# Designing a nanobody against a Clostridiaceae FeS cluster biogenesis domain-containing protein

Target sequence: MNIQIDEKVKNFLKKKEKETLTVELQVSDSCCIPASLPHVVMEQPKEPEKYDQFDVEGFTVYVYKGAVVKNALRLVLNNYILFKEIEVEGIQIL

Starting nanobody: DVQLVESGGGLVQPGGSLRLSCAASESIAGIRHLAWYRQGPGEQRELVAVINFLGTGYYADSVKGRFTISRDNAKNMVYLLMSNLRPEDTAVYYCNRLGGGPWGQGTQVTVSS

Co-folded model of the target and the binder:
């Protein structure tokens, strides 16, 4: 799997003294709403068996096994005025 | 576009508390960020609080520690619990998606002795 971590994300992780990224999908129970919403946390997953583990440039990246990666998985840092948030690009939304 | 209707405003004394409600016309479960804004007399609308889809809240420095944003996806509601209110909190409060969209009428909060 091709995983890219933006420099801003690496710097953010170092500042927070974190070395782990977990790419989760929130699954909706509703028949009329998209089944998945990708999100990123800076903690190890509670259920590691549901994730594939990667070592990327000294960071540990967990990716949910159900995630369909279109080309490459890219971790980006977005600035939302009041806060910054690590987000993921490249997951196909079905 | 999702329609958002604010309510729960009123007149309250300094140091008091008030809970604002925001009712959505559609499911909010898929909306990554929801927010409260406010506009004081003669001022521009300002971002007050944001809640992400996981329930994490973020706050402007002027309200940090006094306000709490929350969301109830099952009821399609967003809330703002305001504590230790001050006269400078007097404004019309609006809820919307982060980054804006159609604005509702808002709900007036007046903090006065």
């Amino acid at each position: 799997m091709n995983i890219q971590i933006d420099e801003k994300v690496k710097n953010f992780l170092k500042k927070k003294e974190k070395e782990t990224l977990t790419v989760e999908l929130q699954v909706s129970d509703s028949c009329c709403i998209p089944a998945s919403l990708p999100h990123v946390v800076m903690e190890q997953p509670k259920e590691p068996e549901k994730y594939d583990q990667f070592d990327v440039e000294g960071f540990t990246v967990y990716v949910y096994k159900g995630a369909v990666v279109k080309n490459a998985l890219r971790l980006v840092l977005n600035n939302y005025i009041l806060f910054k948030e690590i987000e993921v690009e490249g997951i196909q939304i079905l | 576009d999702v329609q958002l209707v604010e309510s729960g405003g009123g007149l309250v004394q300094p140091g008091g508390s008030l809970r604002l409600s925001c009712a959505a016309s559609e499911s909010i479960a898929g909306i990554r960020h929801l927010a409260w804004y406010r506009q004081g007399p003669g001022e521009q609308r300002e971002l007050v609080a944001v809640i992400n889809f996981l329930g994490t809240g973020y706050y402007a420095d002027s309200v940090k520690g006094r306000f709490t944003i929350s969301r109830d996806n099952a009821k399609n509601m967003v809330y703002l619990l305001m504590s230790n209110l001050r006269p400078e909190d007097t404004a019309v409060y609006y809820c919307n998606r982060l980054g804006g969209g159609p604005w509702g009428q808002g709900t007036q909060v007046t903090v006065s002795s």

All structures and binding outcomes here are computed predictions, not experimental measurements.

## Candidate 1

Problem: How does the binder fare with phenylalanine in place of Leu54 and lysine in place of Leu98?

Solution: The pair is predicted to impair binding greatly, and no reliable complex emerges. Leu54 originally meets target His39, and Leu98 meets target Tyr80 and Phe83, where a charge may be unwelcome. As after any setback, the parent, the best design so far, stays.

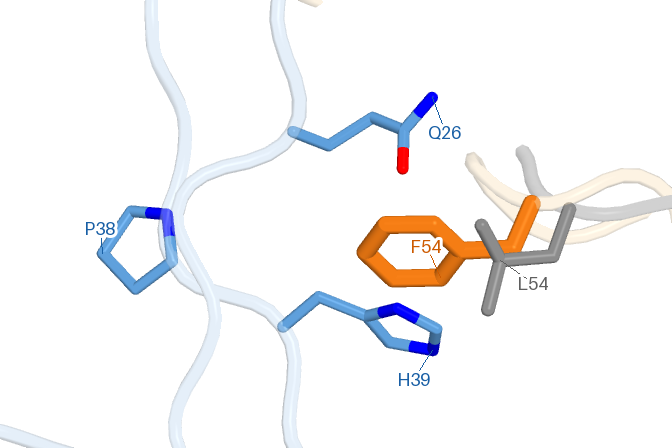
Phenylalanine in place of Leu54 near target Gln26 and His39, with the old side chain gray, the new orange and target residues blue. These views use one predicted model apiece and draw its polar contacts as dashes; only those that persist from model to model count as bonds in the text.

## Candidate 2

Problem: What about asparagine in place of Ala29 and leucine in place of Phe53?

Solution: This is predicted to improve binding and becomes the parent. Position 29 still only grazes target Leu37, while position 53 keeps target Leu37 and loses His39. These contacts do not explain the gain.

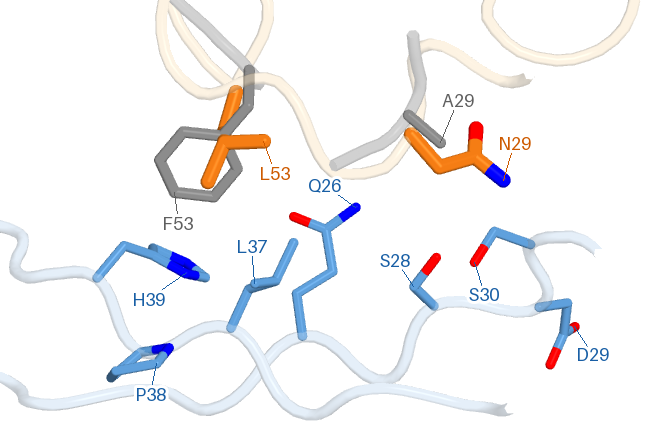
Asparagine at 29 and leucine at 53, near target Leu37 and His39.

## Candidate 3

Problem: What follows from alanine in place of Asn29 and phenylalanine in place of His33?

Solution: Predicted binding is severely impaired, with no dependable placement. Alanine merely restores the starting residue, so suspicion falls on phenylalanine, which cannot reproduce the hydrogen bond from His33 to target Glu85.

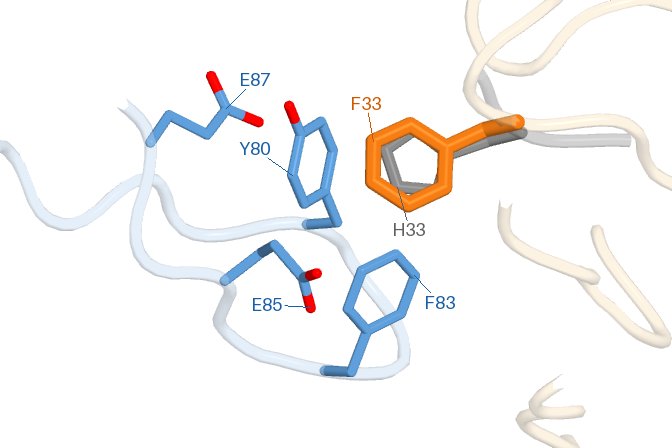
Phenylalanine in place of His33, near target Tyr80, Phe83 and Glu85.

## Candidate 4

Problem: What if phenylalanine in place of His33 comes with glycine in place of Leu54?

Solution: Together they are predicted to impair binding sharply. Phe33 still lies against target Tyr80, Phe83 and Glu85 but lacks the hydrogen bond, and Gly54 hardly reaches target His39. Either loss could matter.

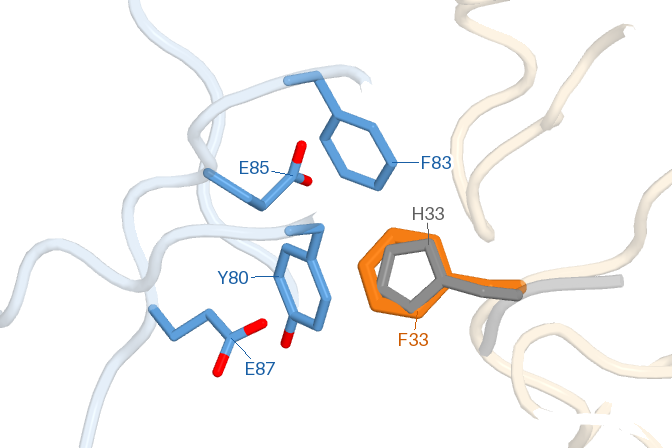
Phenylalanine in place of His33, beside target Tyr80, Phe83 and Glu85.

## Candidate 5

Problem: How do asparagine in place of Leu54 and tryptophan in place of Tyr58 perform?

Solution: They are predicted to impair binding heavily, leaving the binder's placement uncertain. Asparagine may cover target His39 less well than leucine, or tryptophan may be too bulky for tyrosine's spot against target Phe83.

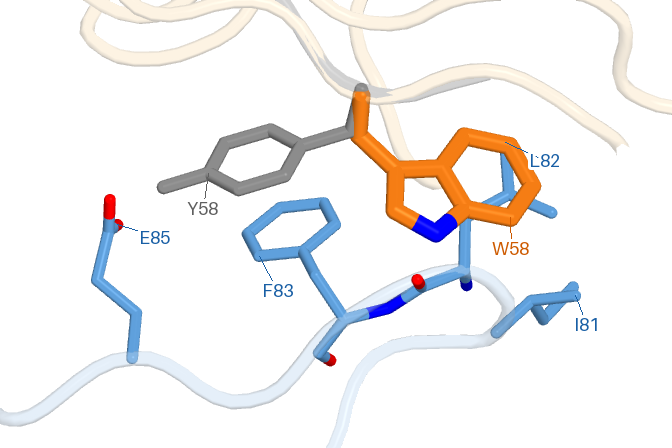
Tryptophan in place of Tyr58, overlaid on the parent's pose near target Phe83.

## Candidate 6

Problem: What happens with serine in place of Asn52 and isoleucine in place of Tyr58?

Solution: A large impairment of binding is predicted, without a trustworthy complex. Serine may be too short to inherit the hydrogen bond to target Glu85, and isoleucine offers target Phe83 no aromatic ring.

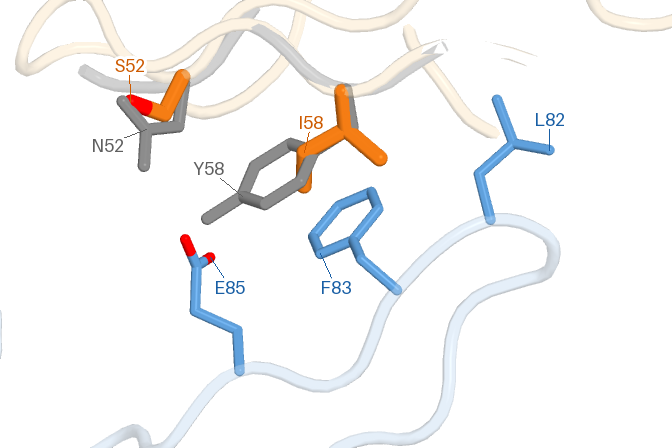
Serine at 52 and isoleucine at 58, overlaid on the parent's pose near target Phe83 and Glu85.

## Candidate 7

Problem: And leucine in place of Tyr58, with phenylalanine in place of Tyr59?

Solution: These mutations are predicted to impair binding greatly, and the arrangement is unresolved. In the parent, Tyr59 only brushes target Leu82, so removing the Tyr58 ring from target Phe83 seems the likelier cause.

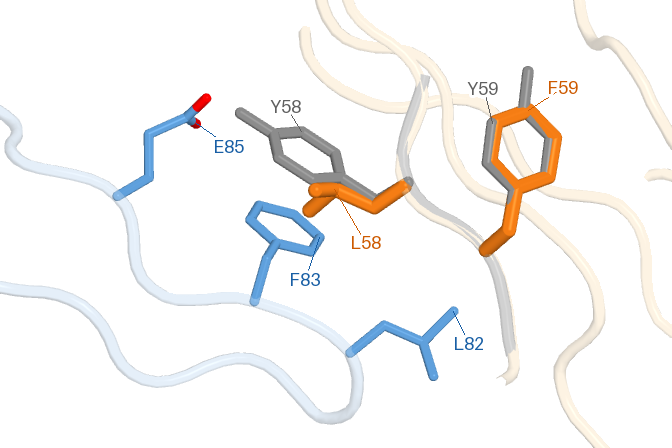
Leucine at 58 and phenylalanine at 59, overlaid on the parent's pose near target Leu82 and Phe83.

## Candidate 8

Problem: What do isoleucine in place of Asn29 and phenylalanine in place of Leu98 do?

Solution: They are predicted to impair binding severely. Ile29 skims target Gln26 instead of Leu37, and Phe98 retains target Tyr80 and Phe83. Binder Leu47 loses target Ile81 while binder Tyr58 gains target Glu85, suggesting an unfavorable shift in how the binder sits.

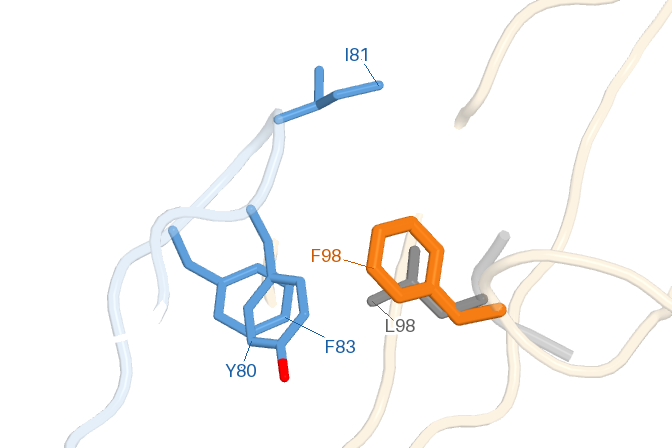
Phenylalanine in place of Leu98, near target Tyr80, Ile81 and Phe83.

## Candidate 9

Problem: What comes of proline in place of Val50 and phenylalanine in place of Tyr58?

Solution: The pair is predicted to improve binding and is carried forward. Pro50 adds target Leu82 to valine's contact with Phe83. Phe58 keeps a ring on target Phe83 while shedding the hydroxyl. Both plausibly suit this hydrophobic patch.

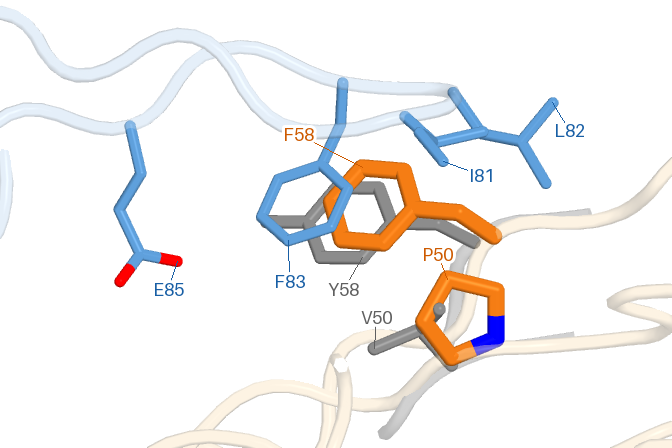
Proline at 50 and phenylalanine at 58, near target Leu82 and Phe83.

## Candidate 10

Problem: How about leucine in place of Gly30 and isoleucine in place of Thr56?

Solution: Predicted binding improves, making this the parent. Where glycine scarcely reaches target Leu37, Leu30 rests against target Gln26, Ser28, Ala35 and Ser36. Binder Ser27 now hydrogen-bonds to target Asp29, and binder Asn29 to that residue's backbone. Position 56 has no consistent contact before or after, so leucine is the likelier contributor, though untested alone.

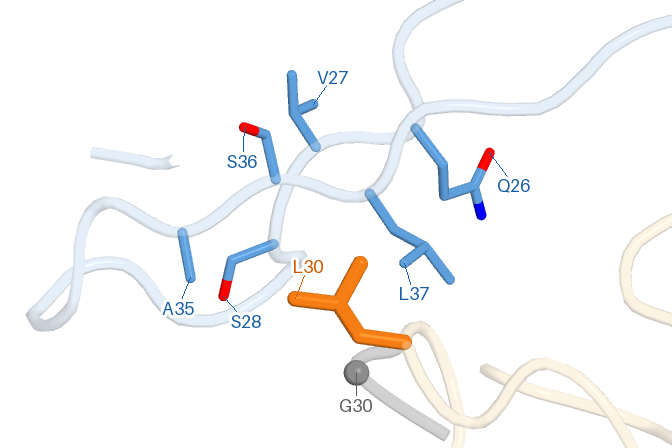
Leucine in place of Gly30, near target Gln26, Ser28, Ala35 and Ser36.

## Candidate 11

Problem: What is the effect of alanine in place of Asn29 and tyrosine in place of His33?

Solution: The combination is predicted to impair binding greatly. Tyr33 keeps histidine's contacts and adds a hydrogen bond to target Glu87, but the bonds from binder positions 27 and 29 to target Asp29 vanish. That loss may outweigh the gain.

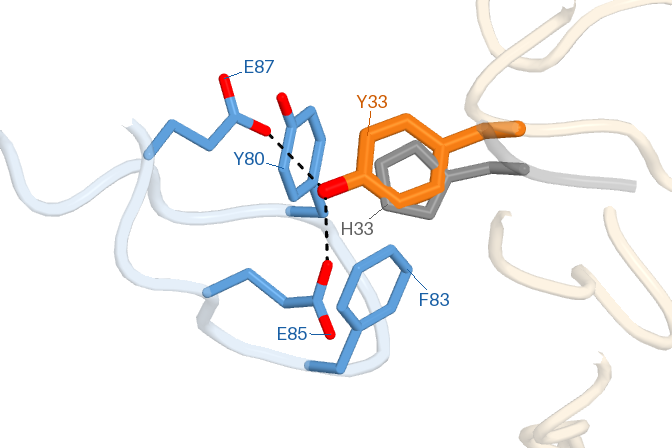
Tyrosine in place of His33, near target Glu85 and Glu87.

## Candidate 12

Problem: What does asparagine in place of both Leu30 and Leu53 do?

Solution: It is predicted to impair binding. Position 30 trades its broad packing for target Leu37. Position 53 keeps target Leu37 and bonds through its own backbone to target Gln26, but loses His39. The bonds to target Asp29 also disappear, suggesting that leucine packing helps hold them in place.

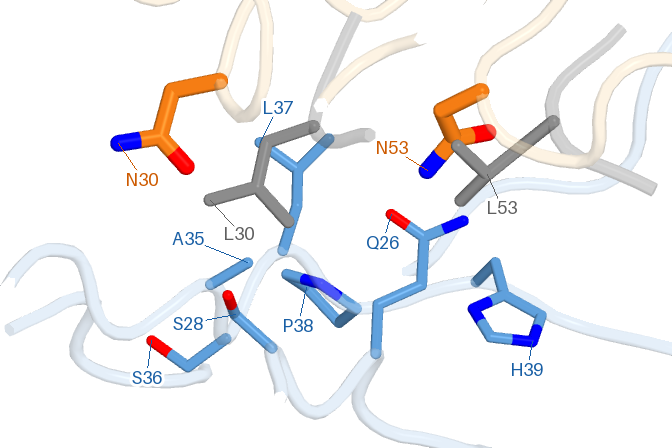
Asparagine at 30 and 53, near target Gln26, Leu37 and His39.

## Candidate 13

Problem: How does the parent respond to serine in place of Asn52 and valine in place of Phe58?

Solution: Binding is predicted to be greatly impaired, and no convincing complex forms. The shorter side chains probably give up the hydrogen bond to target Glu85 and the ring packing on target Phe83.

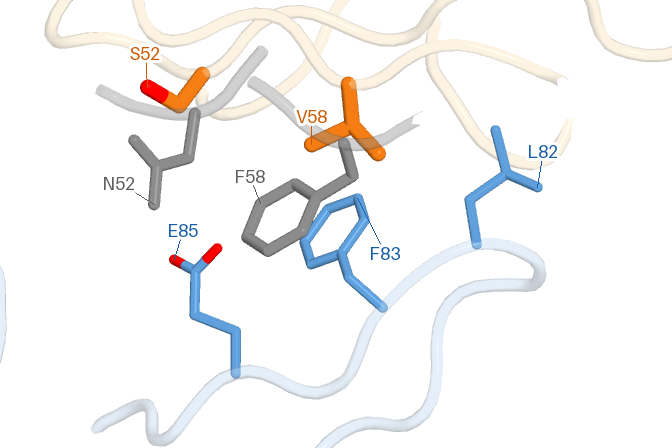
Serine at 52 and valine at 58, near target Phe83 and Glu85.

## Candidate 14

Problem: What about threonine in place of Leu30 and glutamate in place of Pro50?

Solution: These are predicted to impair binding severely, with no settled orientation. Threonine may not span leucine's patch around target Ala35, and glutamate would bring a charge to the hydrophobic target residues Leu82 and Phe83.

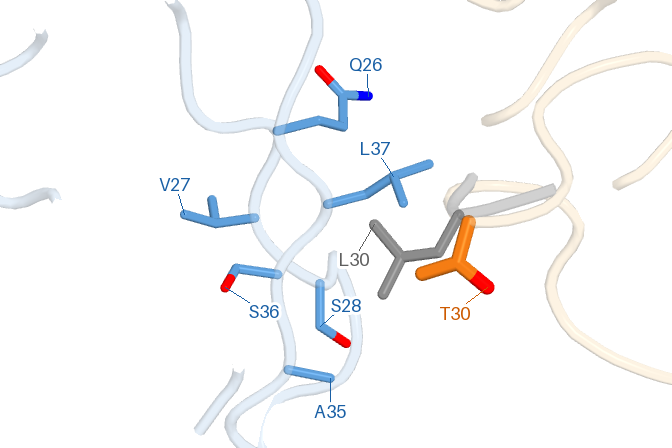
Threonine in place of Leu30, overlaid on the parent's pose near target Gln26 and Ala35.

## Candidate 15

Problem: What results from glutamine in place of Leu53 and isoleucine in place of Phe58?

Solution: The mutations are predicted to impair binding sharply. Gln53 keeps target Leu37 but loses Gln26 and His39, and the bonds to target Asp29 go. Ile58 touches target Leu82 as well as Phe83, while binder Leu30 and Leu54 gain target Ile93 and Gln26 respectively, apparently without compensating.

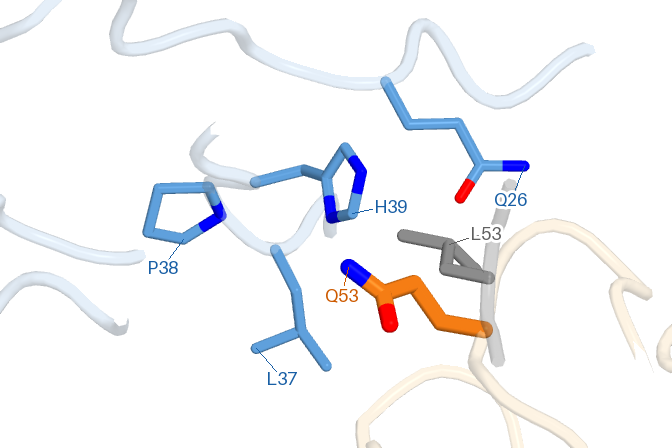
Glutamine in place of Leu53, near target Gln26, Leu37 and His39.

## Candidate 16

Problem: How do aspartate in place of Leu53 and phenylalanine in place of Leu98 fare?

Solution: Predicted binding is heavily impaired. Asp53 only grazes target Leu37 and His39, perhaps because a short, charged group replaces leucine poorly. Phe98 keeps target Tyr80 but swaps Phe83 for Ile81, and the bonds to target Asp29 are lost.

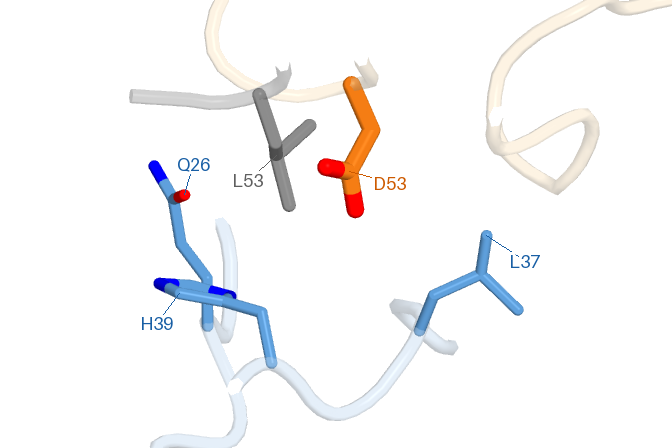
Aspartate in place of Leu53, near target Gln26, Leu37 and His39.

## Candidate 17

Problem: What happens with methionine in place of Leu30 and asparagine in place of His33?

Solution: The pair is predicted to impair binding greatly, leaving no credible placement. Asparagine removes the ring that meets target Tyr80 and Phe83, and flexible methionine may sit less snugly by target Ala35.

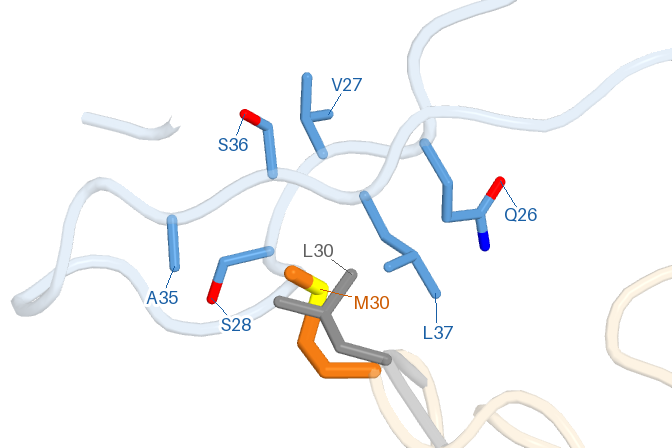
Methionine in place of Leu30, overlaid on the parent's pose near target Gln26 and Ala35.

## What this target wants from a binder

The best design is candidate 10, which also carries the mutations of candidates 2 and 9 and is predicted to bind far better than the start.

Its sequence: DVQLVESGGGLVQPGGSLRLSCAASESINLIRHLAWYRQGPGEQRELVAPINLLGIGFYADSVKGRFTISRDNAKNMVYLLMSNLRPEDTAVYYCNRLGGGPWGQGTQVTVSS

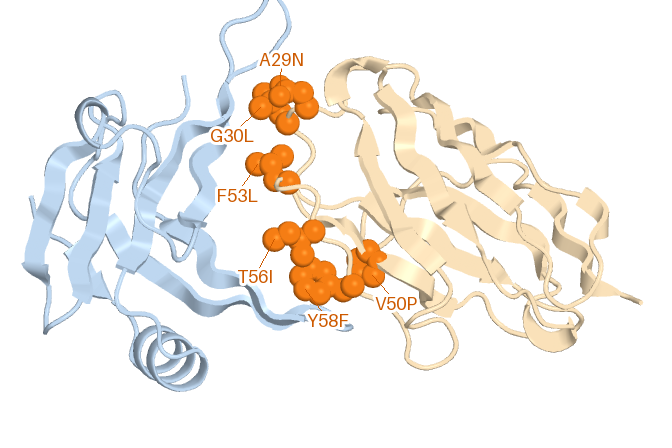
The final complex, with the target pale blue, the binder pale orange and side chains that differ from the start as orange spheres.

Because mutations come in pairs, preferences at single positions are inferences. Against the target's hydrophobic stretch from Tyr80 to Phe83, the predictions favor nonpolar binder residues: Leu47, Pro50, Leu98 and a single aromatic ring at 58. Alongside, binder His33 and Asn52 hydrogen-bond to target Glu85, and binder Arg32 to the backbone of target Pro38.

They also favor leucines at binder positions 30, 53 and 54, covering the target surface around Gln26, Ala35, Leu37 and Val41, with the binder's polar Ser27 and Asn29 holding target Asp29.

The predictions disfavor candidates that put a charge at binder position 50, 53 or 98, replace His33, shorten Asn52, put phenylalanine at 98, or remove or enlarge the ring at 58. No candidate that trades away the bonds to target Asp29 is predicted to benefit from its new contacts.